Editing a nanobody against FlgN

The target was the flagellar export chaperone FlgN from Alicyclobacillus.

Target sequence: MQATARHLLDVLKETLSHQERIRDLMVKHKQLLIDGKDLDALAVIKEIEEHSQVVVECERDRQAAVVEIAQNSEIEPDSLTVHNLLELPQLLSVREELTTTTTQLRKVLQEIILLRDEVEVLAQHAKAYSDMMLAAFHTAVSKPSNYGGSKSINAAFLSIRT

Starting nanobody, numbered sequentially along the chain: QVQLVESGGGLVRPGGSLRLSCAASGSISDSYRPGWYRQAPGKQRELVARITSYGITFYADSVKGRFTISRDNAKNAVYLQMNSLKPEDTAVYYCNARNYLDPDEQYWGQGTQVTVSS

Predicted starting complex, target first:
């Protein structure tokens, strides 16, 4: 019981660490695009994708830990929210750290969403030109987004809450 | 099946260094994330460091800047370089490999003792 609570905390701390790195890389990526350093920007995208893959993997660990906690508490996993989860007696030993970590994670995810929107605006200008030219030749329209993994993780993380 | 064997533990003075090694006896696919955990007497086992097949790393705050995890895919081995060791680092260190596609599928080593004492 206590080992599962520590495990959930460890998974969330690992997730937070990679999300913080993703945020910092997105700031760097945005600046490289502004500076016109497209090859350097591409390398940063690849690093963002690698960290995003780790976050997806951590999400699987988080889901498994939550299911185990729910089973040990005889609660349906789908009924657990962040609020209900933090109130469980078996999580008391890590409650403060869990609260701090989830709060920090929400803040970082909000920053990532804003950064994604800023970068998407920059990419949409270039995409609009490309799509206009491709439409003239009746070809498939390119899809936007450089941060699809982060978006999916954001949705999954927000779903554990209320 | 995969068996993990740790080595490199021992007794060291504060400020010293140790390098832990974890050798896998079988093939570990890219879907596994090897890492190091530690368990001090009377405490719960905690994650210390983890590395992906692509070299992306994580470190617990208590060891960040002092410990470095690395891997050698050709030797099927994972290493933990521990520098600036403190008495608080005294623990049994365990190698772990967890399948990120199925988190219940994981392997643990037997552990290696690290003691930091003056």

None of these nanobodies was made or assayed, and all structures and binding effects are computed predictions.

The first mutant was R33H+R98L. In the binder's CDR1, R33 formed salt bridges with target E14, E57 and D61, while R98 in CDR3 only grazed target H7 and D61. The mutant was predicted to bind much more weakly and had no reliable pose. Histidine is short and mostly uncharged, so it probably could not replace arginine among these acids, though R98L may also have contributed.

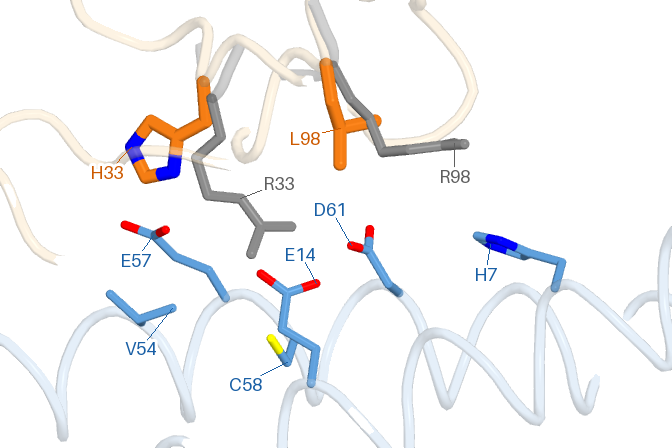
R33H+R98L overlaid on the earlier pose near target H7, E14, E57 and D61, with old side chains gray, new ones orange and target residues blue. Only one of the repeated predictions is pictured each time, with dashes for its possible hydrogen bonds; the text counts only contacts that most of the models share.

Y100R+L101K changed CDR3, where Y100 packed against target E57 and L101 lay at the edge of target R60. The pair was computed to be strongly favorable and became the working design. R100 kept the packing and added a salt bridge to E57 and a backbone hydrogen bond to R60. K101 remained peripheral, and binder R33 lost its bridge to target E14. Extra positive charge near the acidic patch may have helped, but neither edit was tried alone.

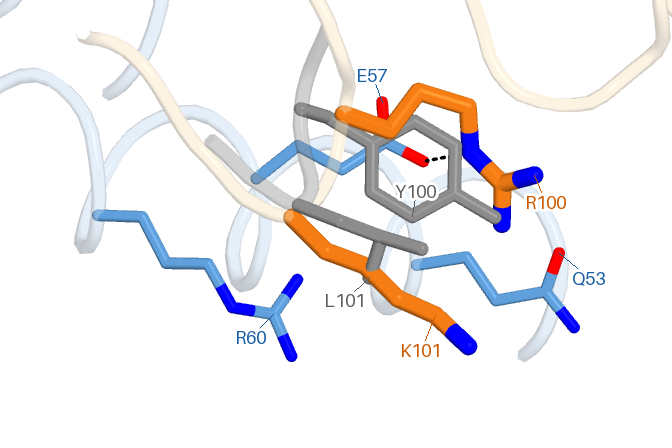
Y100R+L101K beside target Q53, E57 and R60.

In T57S+R100Q, one edit trimmed a CDR2 threonine that brushed target H18, and the other replaced the arginine paired with target E57. This mutant was expected to be a weaker binder. S57 still brushed H18, and Q100 packed on E57 without the salt bridge or the hydrogen bond to target R60. Those losses may have mattered here, even though binder R33 regained target E14.

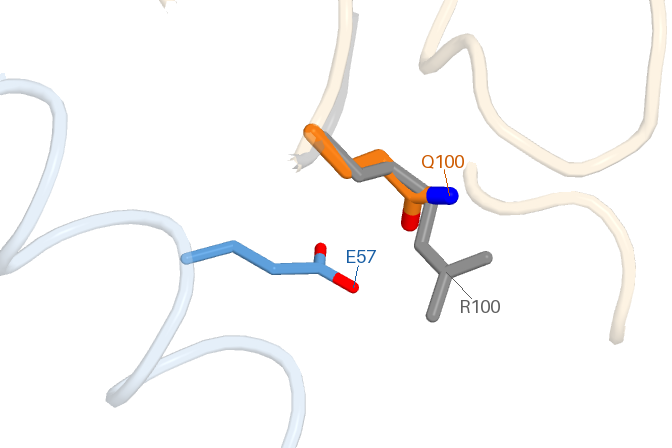
R100Q beside target E57.

R33Y+R100D replaced two arginines that both bridged to target E57, with R33 also reaching target D61. Predicted binding was much weaker, and no dependable pose emerged. Exchanging two positive side chains for an aromatic ring and an acid probably left the binder poorly matched to the acidic patch.

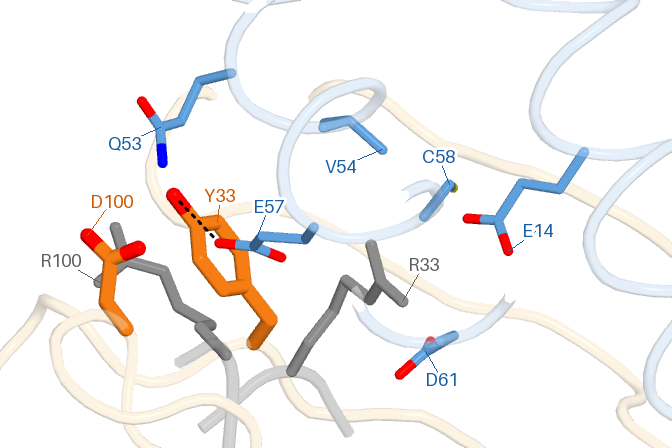
R33Y+R100D near target E14, E57 and D61.

R33Q+R100N put neutral amides in place of the same salt-bridging arginines. The change was computed to be strongly unfavorable, with the binder's placement again uncertain. Amides can donate hydrogen bonds to carboxylates, but that apparently did not substitute for charge and reach.

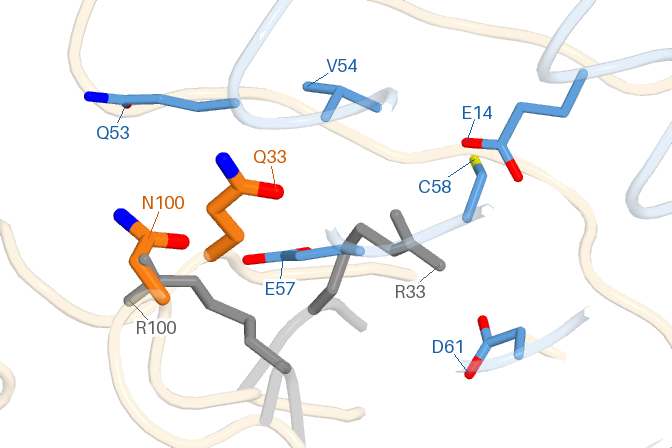
R33Q+R100N near target E14, E57 and D61.

R33S+R100E placed a small hydroxyl and an acid at these two positions facing target E57. The mutant was expected to be a much weaker binder and could not be placed with confidence. Loss of R33 was common to all the mutants that had lacked a pose so far, making it the likeliest cause.

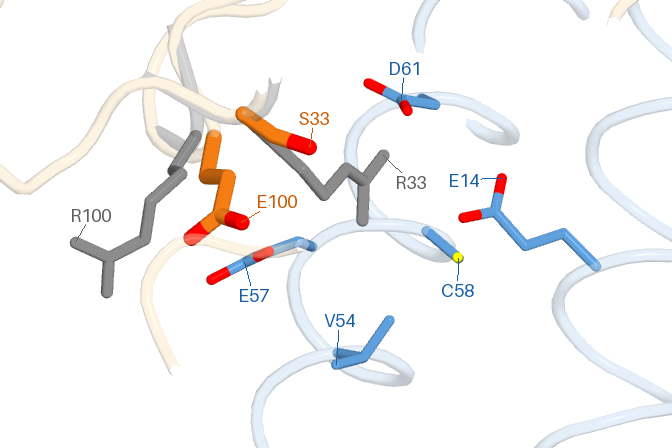
R33S+R100E overlaid on the earlier pose near target E14, E57 and D61.

R98P+K101R altered CDR3 residues with only glancing contacts, R98 to target H7 and D61 and K101 to target R60. It was predicted to bind much more weakly. P98 made no lasting contact, and R101 stayed marginal. Binder I56 lost its packing on target E50, while R33 recovered target E14. These small shifts hardly explain the result, but proline restricts the backbone and may have distorted the base of CDR3.

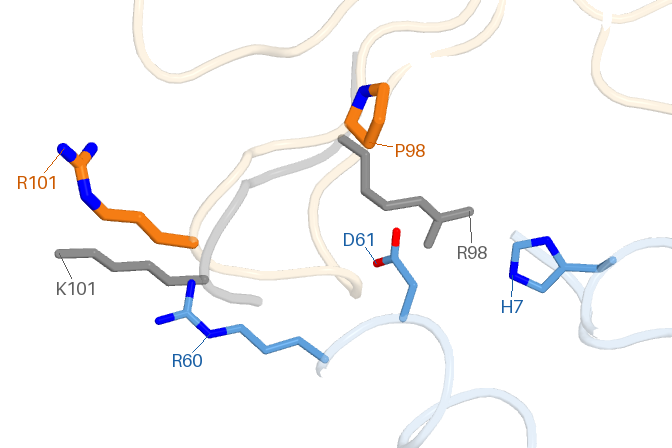
R98P+K101R near target H7, R60 and D61.

I56N+F58R made two hydrophobic CDR2 residues polar. I56 had packed against target E50, H51 and V54, and F58 against target K13, E14 and S17. Predicted binding was essentially unchanged, and the edits were not kept. The nanobody took a different pose, with N56 hydrogen bonding to target D61 and R58 to target Q53, while R58 also packed on Q53 and E57. The result therefore says little about how polar residues would fare in the original pose.

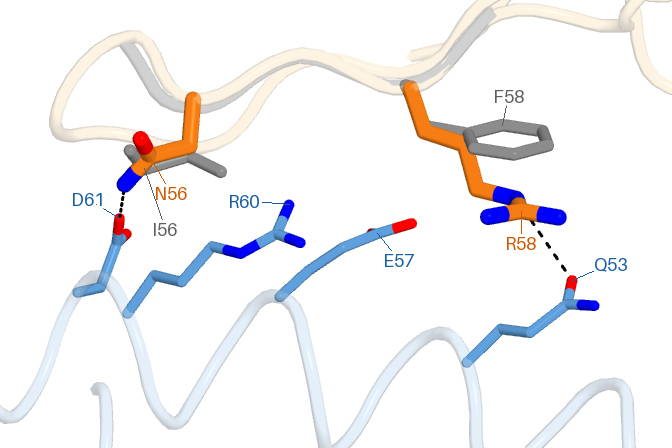
I56N+F58R near target Q53, E57, R60 and D61, with the old binder overlaid on the new pose.

R33N+F58Y shortened the residue bridging target E57 and D61 and added a hydroxyl to the ring lying on target K13, E14 and S17. The combination was computed to be strongly unfavorable and gave no trustworthy pose. Since tyrosine preserves the ring, the missing arginine was the more plausible cause.

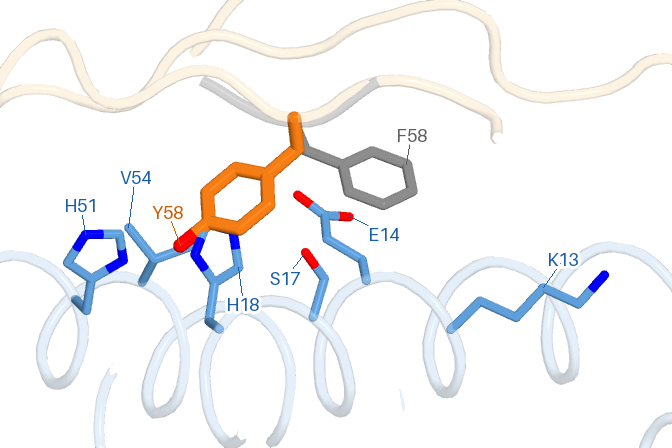
F58Y overlaid on the earlier pose near target K13, E14 and S17.

P34L+I56L changed a CDR1 proline that had no persistent target contact, along with the isoleucine resting on target E50, H51 and V54. This mutant was predicted to bind more tightly and became the working design. L34 made no lasting contact either, and L56 packed on E50 and H51 but no longer on V54. The contacts do not explain the gain, which might reflect a subtle change in loop shape.

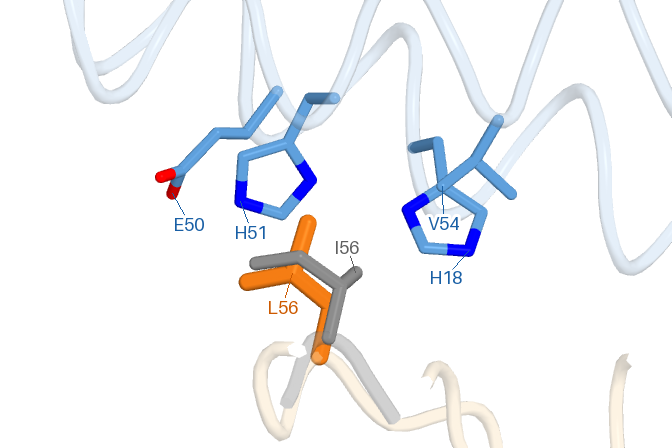
I56L among target H18, E50, H51 and V54.

F58Y+R100E modified the ring on target K13, E14 and S17 and reversed the charge paired with target E57. The pair was computed to be roughly neutral and was not carried forward. Y58 kept the ring's contacts, while E100 no longer engaged the target. Binder R50 gained a salt bridge to E57, and R33 lost target D61 but packed on target V54. Such rearrangement may have compensated, and it showed that R100 was dispensable in this setting.

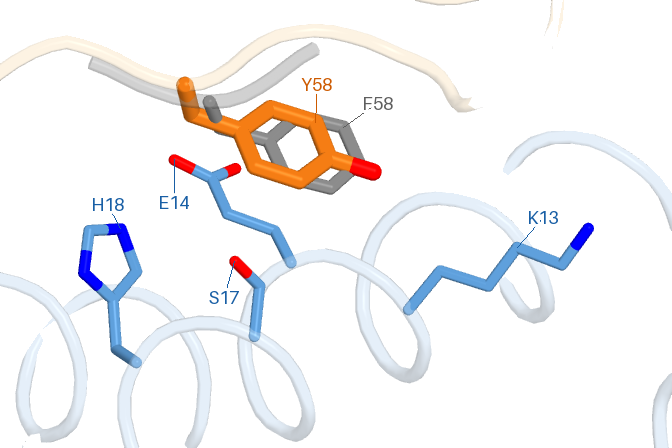
F58Y beside target K13, E14, S17 and H18.

R50L+K101Y replaced the CDR2 arginine bridging target E14 and the lysine skimming target R60. The mutant was expected to be a much weaker binder, with no credible pose. Leucine cannot pair with a carboxylate, so losing the E14 bridge was a likely cause, although the tyrosine's effect was not separated.

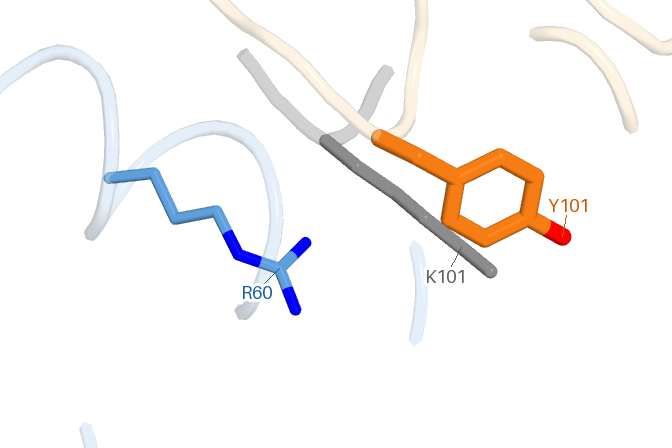
K101Y overlaid on the earlier pose beside target R60.

Y54R+F58Y edited CDR2. Binder Y54, initially against target E50, had no stable contact in the working design, and F58 still lay on target K13, E14 and S17. Binding was predicted to be tighter, and this mutant became the working design. R54 formed a salt bridge with E50 despite the like charge of target K46 nearby. Y58 preserved the ring's packing, and framework Q44 gained a hydrogen bond to target T4. The new charge pair offers the simplest explanation, though its contribution was not isolated.

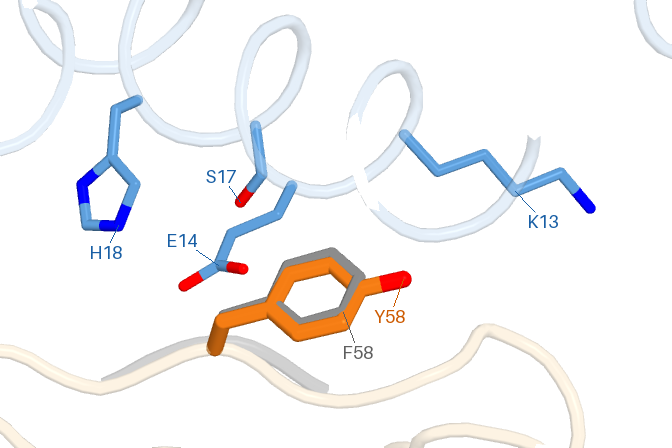
F58Y against target K13, E14, S17 and H18.

R33G+Y58I removed the side chain bridging target E57 and D61 and exchanged the ring on target K13, E14 and S17 for a branched aliphatic group. The edits were computed to be strongly unfavorable and left the pose unresolved. This matched every earlier replacement of R33, so little could be inferred about isoleucine.

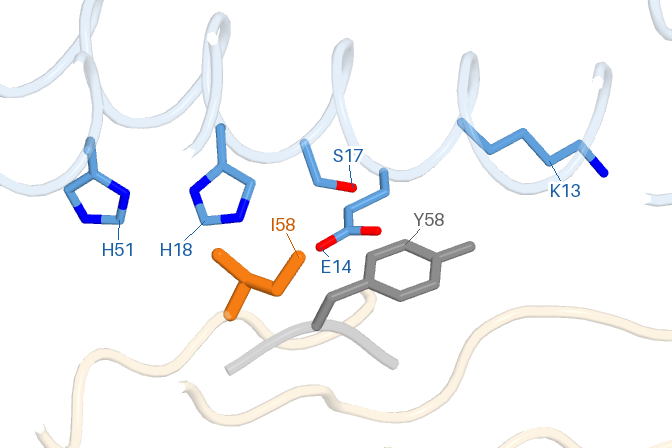
Y58I near target K13, E14, S17, H18 and H51.

Y58M+P103H replaced the same ring and a CDR3 proline packed against target R60, D61 and A64. It was predicted to bind much more weakly. M58 retained the tyrosine's partners, but H103 kept only A64. Binder Q44 traded its hydrogen bonds with target T4 and R6 for one with target Q2, and binder R33 regained target E14 but lost its packing on E57. The compact proline may have fitted this helix better, although methionine could share the blame.

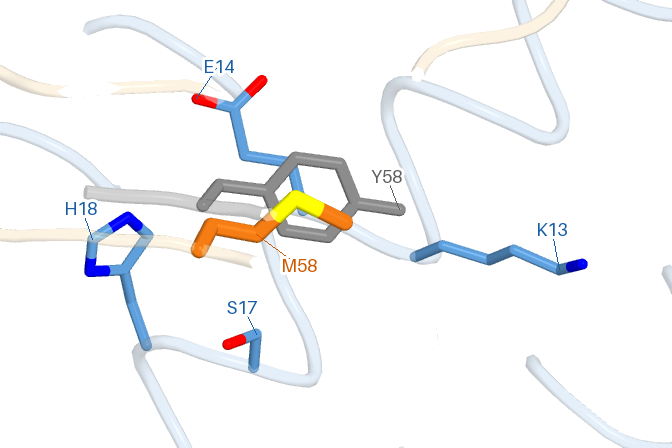
Y58M against target K13, E14, S17 and H18.

R98Y+P103E changed R98, which by now formed a salt bridge with target D61, and the proline on target R60, D61 and A64. The mutant was expected to be a weaker binder. Y98 offered D61 a hydrogen bond instead, and E103 merely grazed A64. Binder R33 again gained target E14 while losing its packing on E57, and Q44 lost its bond to target T4. Reduced packing and a less positive loop beside D61 probably both played a part.

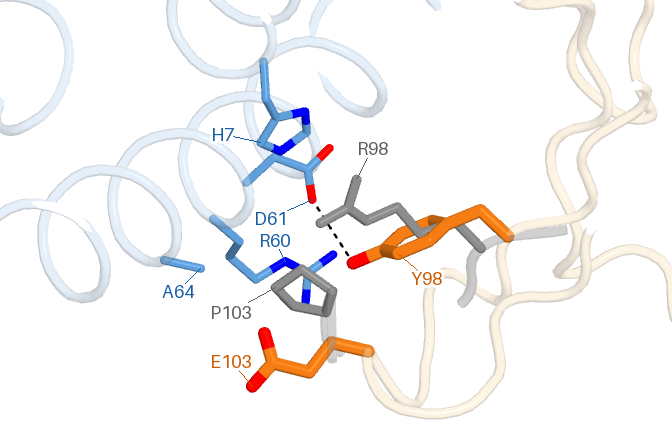
R98Y+P103E near target H7, R60, D61 and A64.

The best design overall was the Y54R+F58Y mutant, carrying P34L+Y54R+I56L+F58Y+Y100R+L101K relative to the start. It was predicted to bind much more tightly than the starting nanobody, with a confidently modelled interface.

Final sequence: QVQLVESGGGLVRPGGSLRLSCAASGSISDSYRLGWYRQAPGKQRELVARITSRGLTYYADSVKGRFTISRDNAKNAVYLQMNSLKPEDTAVYYCNARNRKDPDEQYWGQGTQVTVSS

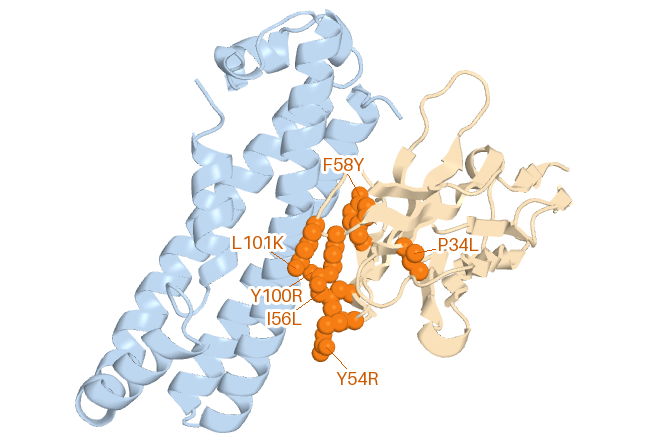
The final complex, with the target pale blue, the binder pale orange and side chains that differ from the start shown as orange spheres.

For this target, the predictions favor long, positive side chains facing the acids on its helices. Binder R33 pairs with target E57 and D61, R50 with target E14, R98 with target D61, and R54 with target E50. Binder R100 also pairs with E57, but appears more replaceable. Around these charges, the models favor leucine at binder position 56 against target E50 and H51, an aromatic ring at 58 against target K13, E14 and S17, and proline at 103 against target R60, D61 and A64. Framework Q44 and L47 add hydrogen bonds near the target's N terminus. Because edits came in pairs, these assignments remain inferences. The predictions argue most consistently against replacing R33, and also against removing R50, putting proline at 98, or placing histidine or glutamate at 103.